The starting design is a nanobody directed against acylphosphatase-1 from Xenopus tropicalis. It sits against a target helix and the neighbouring loops, using all three CDRs and part of its framework. Every structure and effect described here is computed, and none comes from a binding experiment.

Target sequence: MAEEEPISVDYEVFGKVQGVFFRKYTQAEGNRLGLVGWVRNTDTGTVTGQLQGPSEKVREMQIWLQKKGSPKSRITKAQFQNERRIKKLEHSTFSICK

Starting nanobody: DVQLVESGGGLVQPGGSLRLSCAASGFTFSLFSMGWFRQAPGKEREFIGAITDDGSSTFYAVSVKGRFTISRDNSKNTLYLQMNSLRPEDTAVYYCAAEYYDESGGGKYIEYWGQGTLVTVSS

The two are predicted to dock like this:
Amino acid sequence: MAEEEPISVDYEVFGKVQGVFFRKYTQAEGNRLGLVGWVRNTDTGTVTGQLQGPSEKVREMQIWLQKKGSPKSRITKAQFQNERRIKKLEHSTFSICK
Amino acid sequence: DVQLVESGGGLVQPGGSLRLSCAASGFTFSLFSMGWFRQAPGKEREFIGAITDDGSSTFYAVSVKGRFTISRDNSKNTLYLQMNSLRPEDTAVYYCAAEYYDESGGGKYIEYWGQGTLVTVSS
Repeated sequence: MAEEEPISVDYEVFGKVQGVFFRKYTQAEGNRLGLVGWVRNTDTGTVTGQLQGPSEKVREMQIWLQKKGSPKSRITKAQFQNERRIKKLEHSTFSICK
Repeated sequence: DVQLVESGGGLVQPGGSLRLSCAASGFTFSLFSMGWFRQAPGKEREFIGAITDDGSSTFYAVSVKGRFTISRDNSKNTLYLQMNSLRPEDTAVYYCAAEYYDESGGGKYIEYWGQGTLVTVSS
């Protein structure tokens, strides 16, 4: 009865999260956890993206996005939406998007 | 008016060392997080590391960790890259980059790039 199907979760991170290499650190942490997806800066000063992988690793990444981030980031909140089970991963890497 | 100018590149033998500098002018250097990037012929630009605005924390890509060291001197508006144990695969144009989010006036992401300095590692 294992959690064999991966999950997909969308996110948006608020606070001082641009201009602090947040996207590069997010990519590195996603890769460390074996996750795929993407991350980008928004025009409103937030960072948004998508996480896909084993539920346990996605939960670890969500905590990282809520509480840690890059060294000089200040995260005021992280919102998660569109969580769903997926049959297979929809990305091959964890990419930084424009 | 804004400039980031890399220097210190050149030809070095495998196993050698080289120190790059990135001199900043035209903006408040101490507000910006800084990074080093490189681009080898025919390849995409690779992020190799970053340092916080006050120098308190650094990050390194796996390909350079343990061999390269990033530092900065905010009193001289200069970013440094110390490269040790150089390999032929380190041959690339090296760029420095700066980023900052200016919260005044409704917020604005600011990113500056240098023009690059060539490092060639060859016997």

Residues are numbered sequentially along each chain, without an antibody numbering scheme. Binder residues S33, F47 and A50 gather around target F21, and S33 also hydrogen-bonds to the backbone of target G19. Framework residues F37 and F47 lie against target K24. In CDR2, T52 and D54 meet target K72, S57 meets P71, and F59 rests on Y25 and A28. In CDR3, E99 lies along target residues G19 to F21 and pairs with R23, while Y109 hydrogen-bonds to the same arginine and Y101 contacts target Q18 and G45. This design is the first parent sequence, the running best to which each round's edits are applied.

The first round changes the binder from A to R at position 50 and from T to M at position 58, and is predicted to weaken binding greatly. A50 rests against target F21, whereas T58 only grazes target Y25. The variant has no reliable placement on the target, so its contacts are unknown. Arginine may be too large and too charged for the space beside F21, although the two edits are not separated.

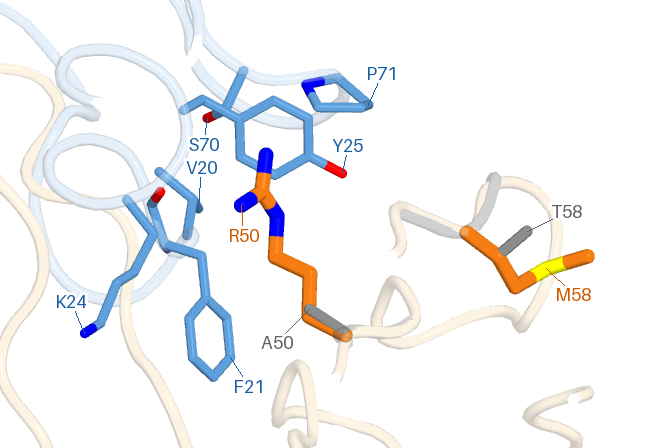
A to R at position 50 and T to M at position 58 are laid onto the parent's pose near target F21 and Y25, with old side chains gray, new ones orange and target residues blue. These views use one predicted model apiece and draw its polar contacts as dashes; the text goes by what most predictions agree on, which may be fewer bonds.

Round two tries Y to R at position 109, for a large predicted loss. The tyrosine hydrogen-bonds to target R23, and the variant finds no convincing pose. Repulsion from placing one arginine beside another is a plausible cause.

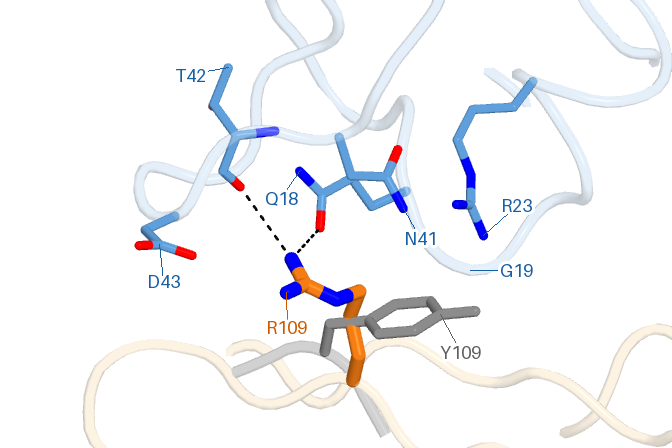
Y to R at position 109, with target Q18, R23 and N41.

In round three, G to A at position 35 accompanies E to F at position 99, and the predicted effect is strongly negative. G35 scarcely reaches target F21, but E99 forms a salt bridge with target R23 and hydrogen bonds to the backbone of V20 and F21. A phenyl ring can supply neither kind of bond, which may explain the uncertain pose, though the added methyl at position 35 could contribute.

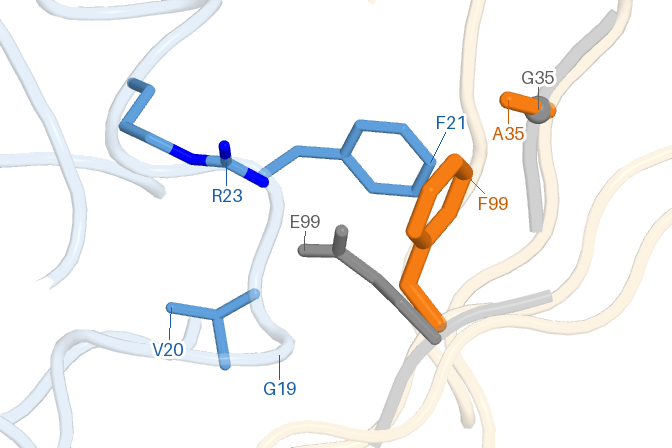
E to F at position 99 and G to A at position 35, on the parent's pose near target F21 and R23.

Round four, S to G at both positions 33 and 104, is predicted to be very damaging. S33 touches target F21 and bonds to the G19 backbone, while S104 has no lasting target contact. No dependable pose results. Either the lost side chain at position 33 or greater loop flexibility could be responsible.

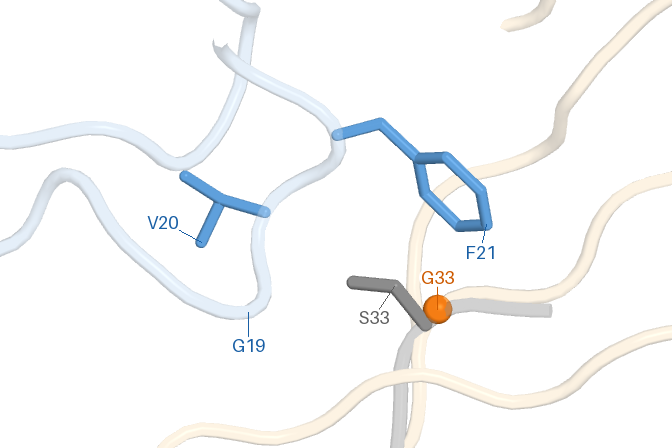
S to G at position 33, with target G19, V20 and F21.

Round five pairs D to Y at position 54 with E to S at position 99, and is predicted to weaken binding sharply. Both acids form salt bridges in the parent sequence, D54 with target K72 and E99 with target R23. Neutral replacements cannot balance those charges, a likely reason that the variant has no settled placement.

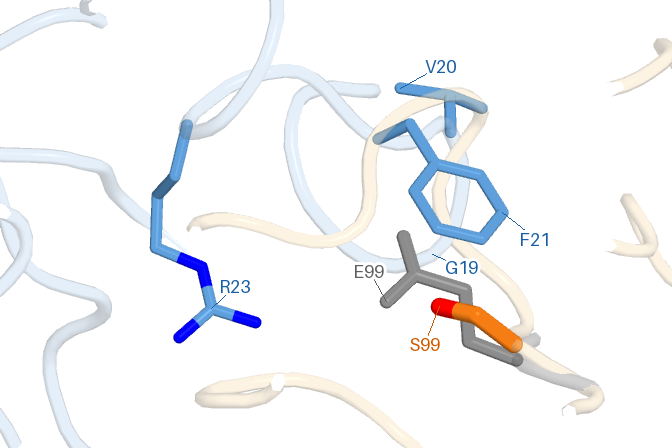
E to S at position 99, on the parent's pose near target V20, F21 and R23.

Y to T at position 101 and E to Y at position 111 make up round six, a large predicted loss. Y101 leans on target Q18 and G45, and E111 is at the edge of contact with target R23. The new pose is unresolved. Threonine may lack the ring's reach, and removing an acid near R23 may add to the cost.

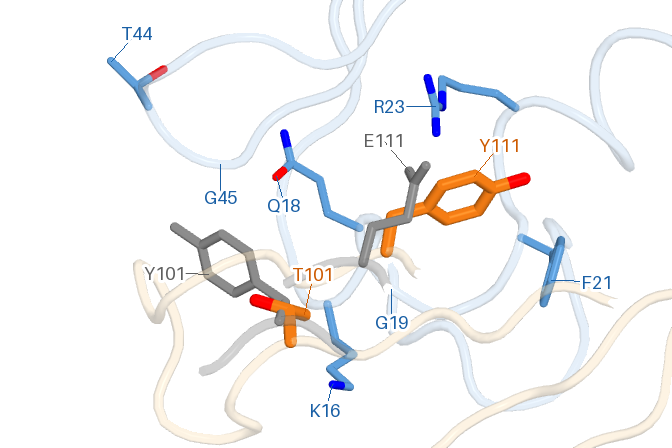
Y to T at position 101 and E to Y at position 111, with target Q18, R23 and G45.

Round seven makes the edit D to Y at position 54 alone, and it is predicted to be severely damaging. The salt bridge to target K72 is no longer possible, and the complex cannot be placed reliably. This edit thus suffices for a loss like that of round five, whether through the missing charge or the added bulk.

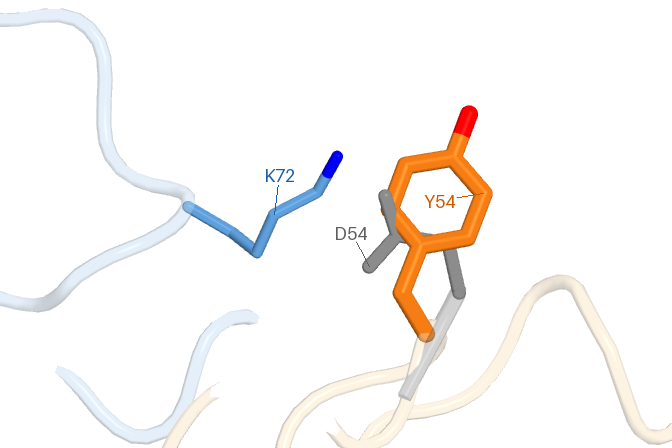
D to Y at position 54, with target K72.

For round eight, S to G at position 56 with E to D at position 99, the predicted effect is strongly negative. S56 only brushes target K72. Aspartate keeps the charge of E99 but is one methylene shorter, so it may not reach both target R23 and the nearby backbone. With no trustworthy pose and a second edit present, this remains an inference.

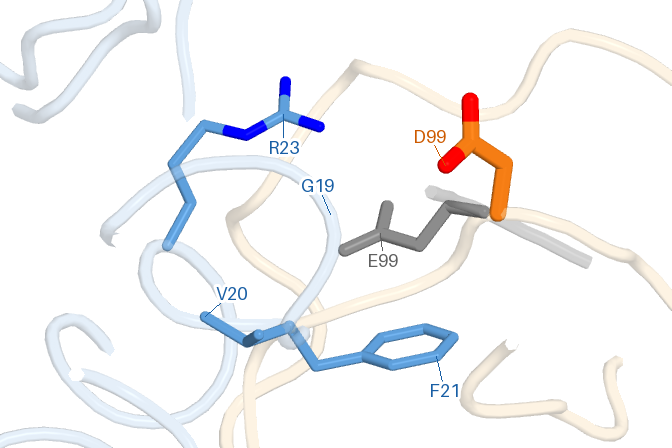
E to D at position 99, on the parent's pose near target V20, F21 and R23.

Round nine combines F to V at position 59 with E to N at position 99, and is predicted to weaken binding greatly. Valine offers less surface to target Y25 and A28, and asparagine lacks the charge that pairs E99 with target R23. Either edit could account for the absence of a clear pose.

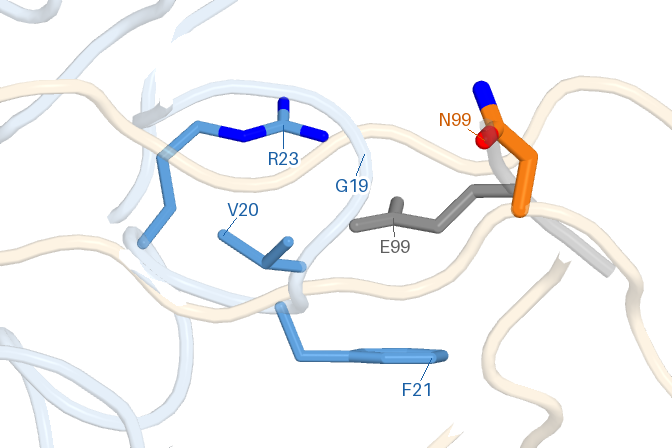
E to N at position 99, on the parent's pose near target G19, F21 and R23.

Round ten changes D to S at position 53, and the predicted effect is negative, though less severe than the earlier losses. D53 makes marginal contact with target K72, and serine makes no persistent contact at all. The acid may help by attracting the lysine from a distance or by shaping CDR2.

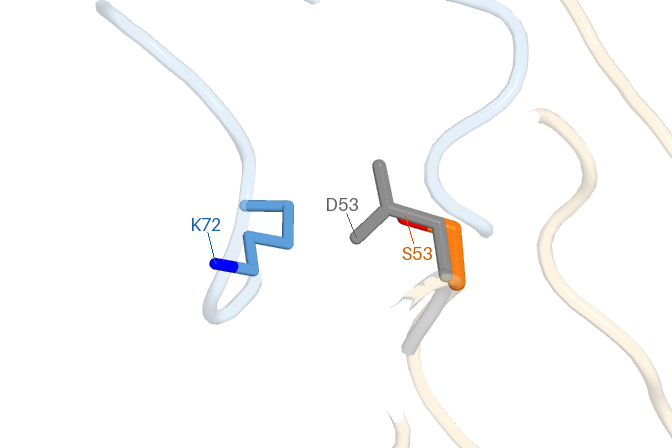
D to S at position 53, with target K72.

Round eleven, Y to S at position 109, is predicted to strengthen binding. The tyrosine's hydrogen bond to target R23 gives way to one from serine to target N41. Binder E111 gains a salt bridge with R23, E99 gains one with target K24, and A50 now touches target Y25. The bonds from S33 to the target G19 backbone and from E99 to the V20 backbone are lost. The smaller residue may leave R23 free to take a charged partner. This variant becomes the parent sequence.

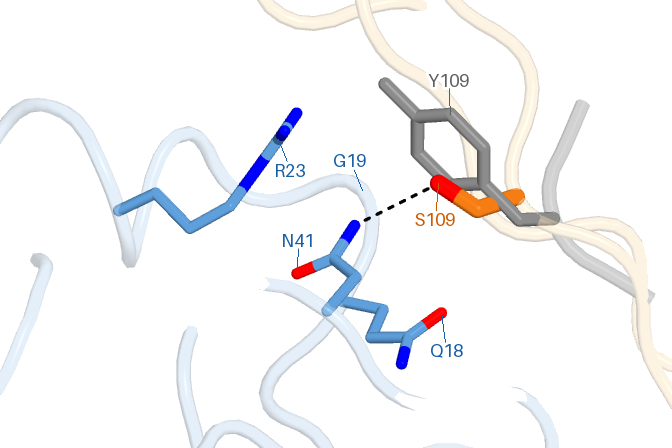
Y to S at position 109, with target R23 and N41.

Round twelve introduces S to Y at position 109 and E to W at position 111, for a large predicted loss. The edits remove the serine that bonds to target N41 and the acid that now pairs with target R23 and K24, leaving no credible pose. Since tyrosine is compatible with the starting interface, the tryptophan probably contributes to the damage.

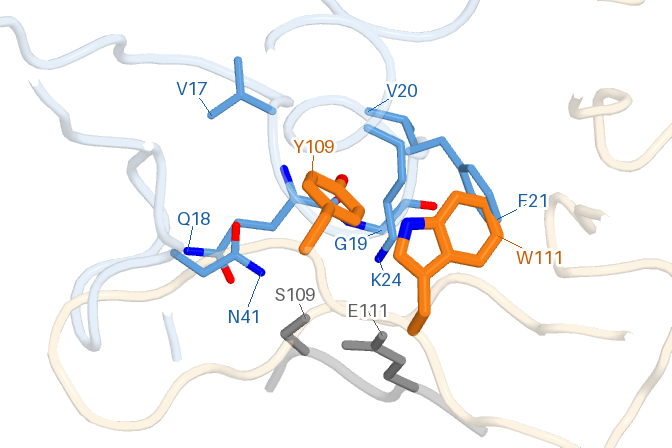
E to W at position 111 and S to Y at position 109, on the parent's pose near target K24 and N41.

E to W at position 99, the sole edit of round thirteen, is predicted to be highly damaging. In the parent sequence, E99 bridges target R23 and K24 and bonds to the F21 backbone. The variant cannot be positioned with confidence, presumably because a bulky, neutral indole is a poor match for a site that accommodates a carboxylate.

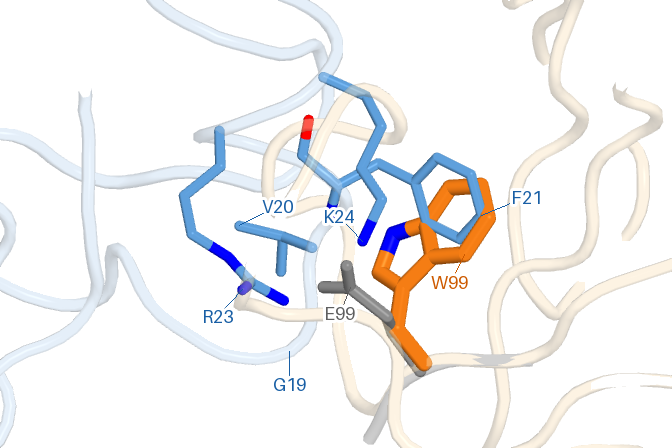
E to W at position 99, on the parent's pose near target F21, R23 and K24.

In round fourteen, A to W at position 50 and T to L at position 58 are together predicted to weaken binding markedly. A50 fits against target F21 and Y25, T58 hardly meets Y25, and the variant's placement is uncertain. Crowding at position 50 would explain both this result and the one with arginine, but position 58 changes in both cases too.

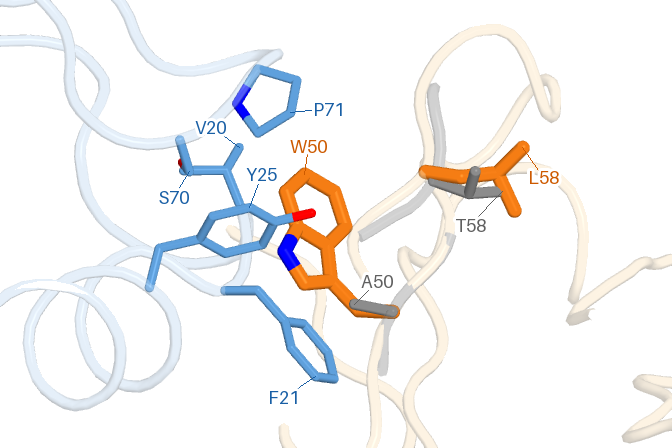
A to W at position 50 and T to L at position 58, on the parent's pose near target F21 and Y25.

Round fifteen joins G to K at position 35 with E to Y at position 99, and the predicted effect is strongly negative. Tyrosine cannot keep the salt bridges to target R23 and K24, while lysine adds a long, charged chain where glycine just skims target F21. No firm pose emerges to distinguish these explanations.

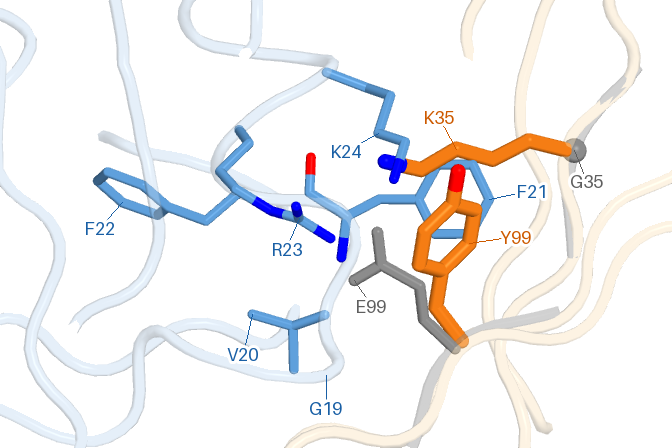
E to Y at position 99 and G to K at position 35, on the parent's pose near target F21, R23 and K24.

With E to Q at position 99 and Y to F at position 100, round sixteen gives a large predicted loss. Y100 has only a glancing contact with target G19. Glutamine preserves the length of E99 but not its charge, so the ill-defined pose suggests that pairing with target R23 and K24 matters. A role for the Y100 hydroxyl cannot be excluded.

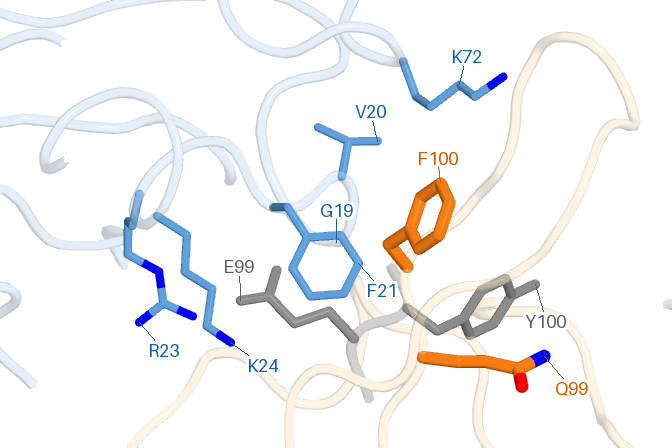
E to Q at position 99 and Y to F at position 100, with target G19, R23 and K24.

Round seventeen makes the edits M to L at position 34 and S to G at position 109, and is predicted to be highly advantageous. Leucine, like methionine, makes little contact with target F21. Position 109 exchanges its hydrogen bond to target N41 for one from its own backbone to target Q18. Binder Y101 leaves Q18 and G45 to lie against target K16 and form a backbone-to-backbone hydrogen bond with G19, and E99 recovers its bond to the target V20 backbone. Glycine may let CDR3 settle more closely, although leucine could contribute from within the fold. Both edits are kept.

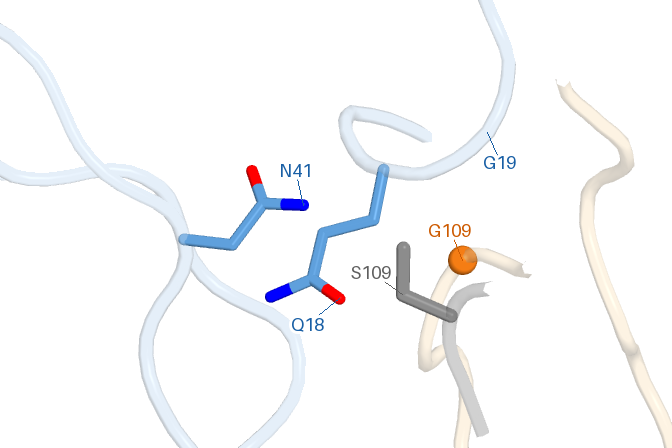
S to G at position 109, with target Q18, G19 and N41.

The best design overall therefore differs from the start by M to L at position 34 and Y to G at position 109. Its predicted gain is large, and its interface is modelled with confidence.

Final nanobody: DVQLVESGGGLVQPGGSLRLSCAASGFTFSLFSLGWFRQAPGKEREFIGAITDDGSSTFYAVSVKGRFTISRDNSKNTLYLQMNSLRPEDTAVYYCAAEYYDESGGGKGIEYWGQGTLVTVSS

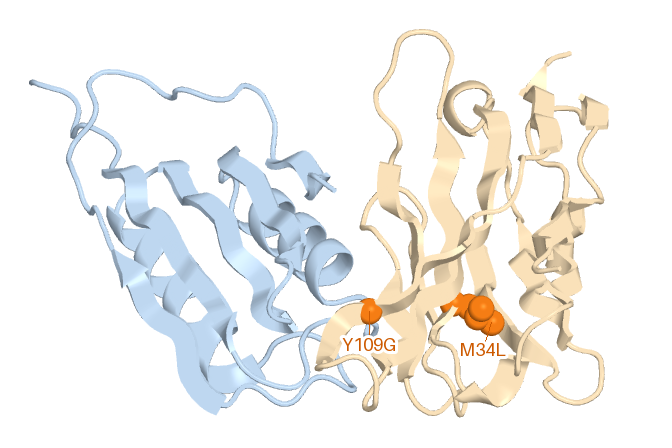
The whole final complex, with the target pale blue, the binder pale orange and the side chains that differ from the start as orange spheres.

For this target, the predictions favor a binder that meets basic residues with acids. Glutamate at binder position 99 is central, pairing with target R23 and K24 while bonding to the backbone of G19, V20 and F21. Every variant that replaces it is a large predicted loss, although only tryptophan is tried alone. Binder E111 shares the same two basic partners, and D54 pairs with target K72, with aspartate also preferred over serine at position 53.

Beside these charges, the modelled interface places binder aromatics F37, F47 and F59 over the target patch of F21, K24, Y25 and A28, with small residues at positions 33, 35 and 50 around F21. In CDR3, Y101 engages target K16 and G19, and K108 contacts target D43. Position 109 fares best when small, as serine or, alongside L34, as glycine. The predictions argue against arginine at position 109 and against removing the interface acids, and, less certainly because the edits come in pairs, against adding bulk near target F21 or trimming the side chains at positions 33, 59 and 101.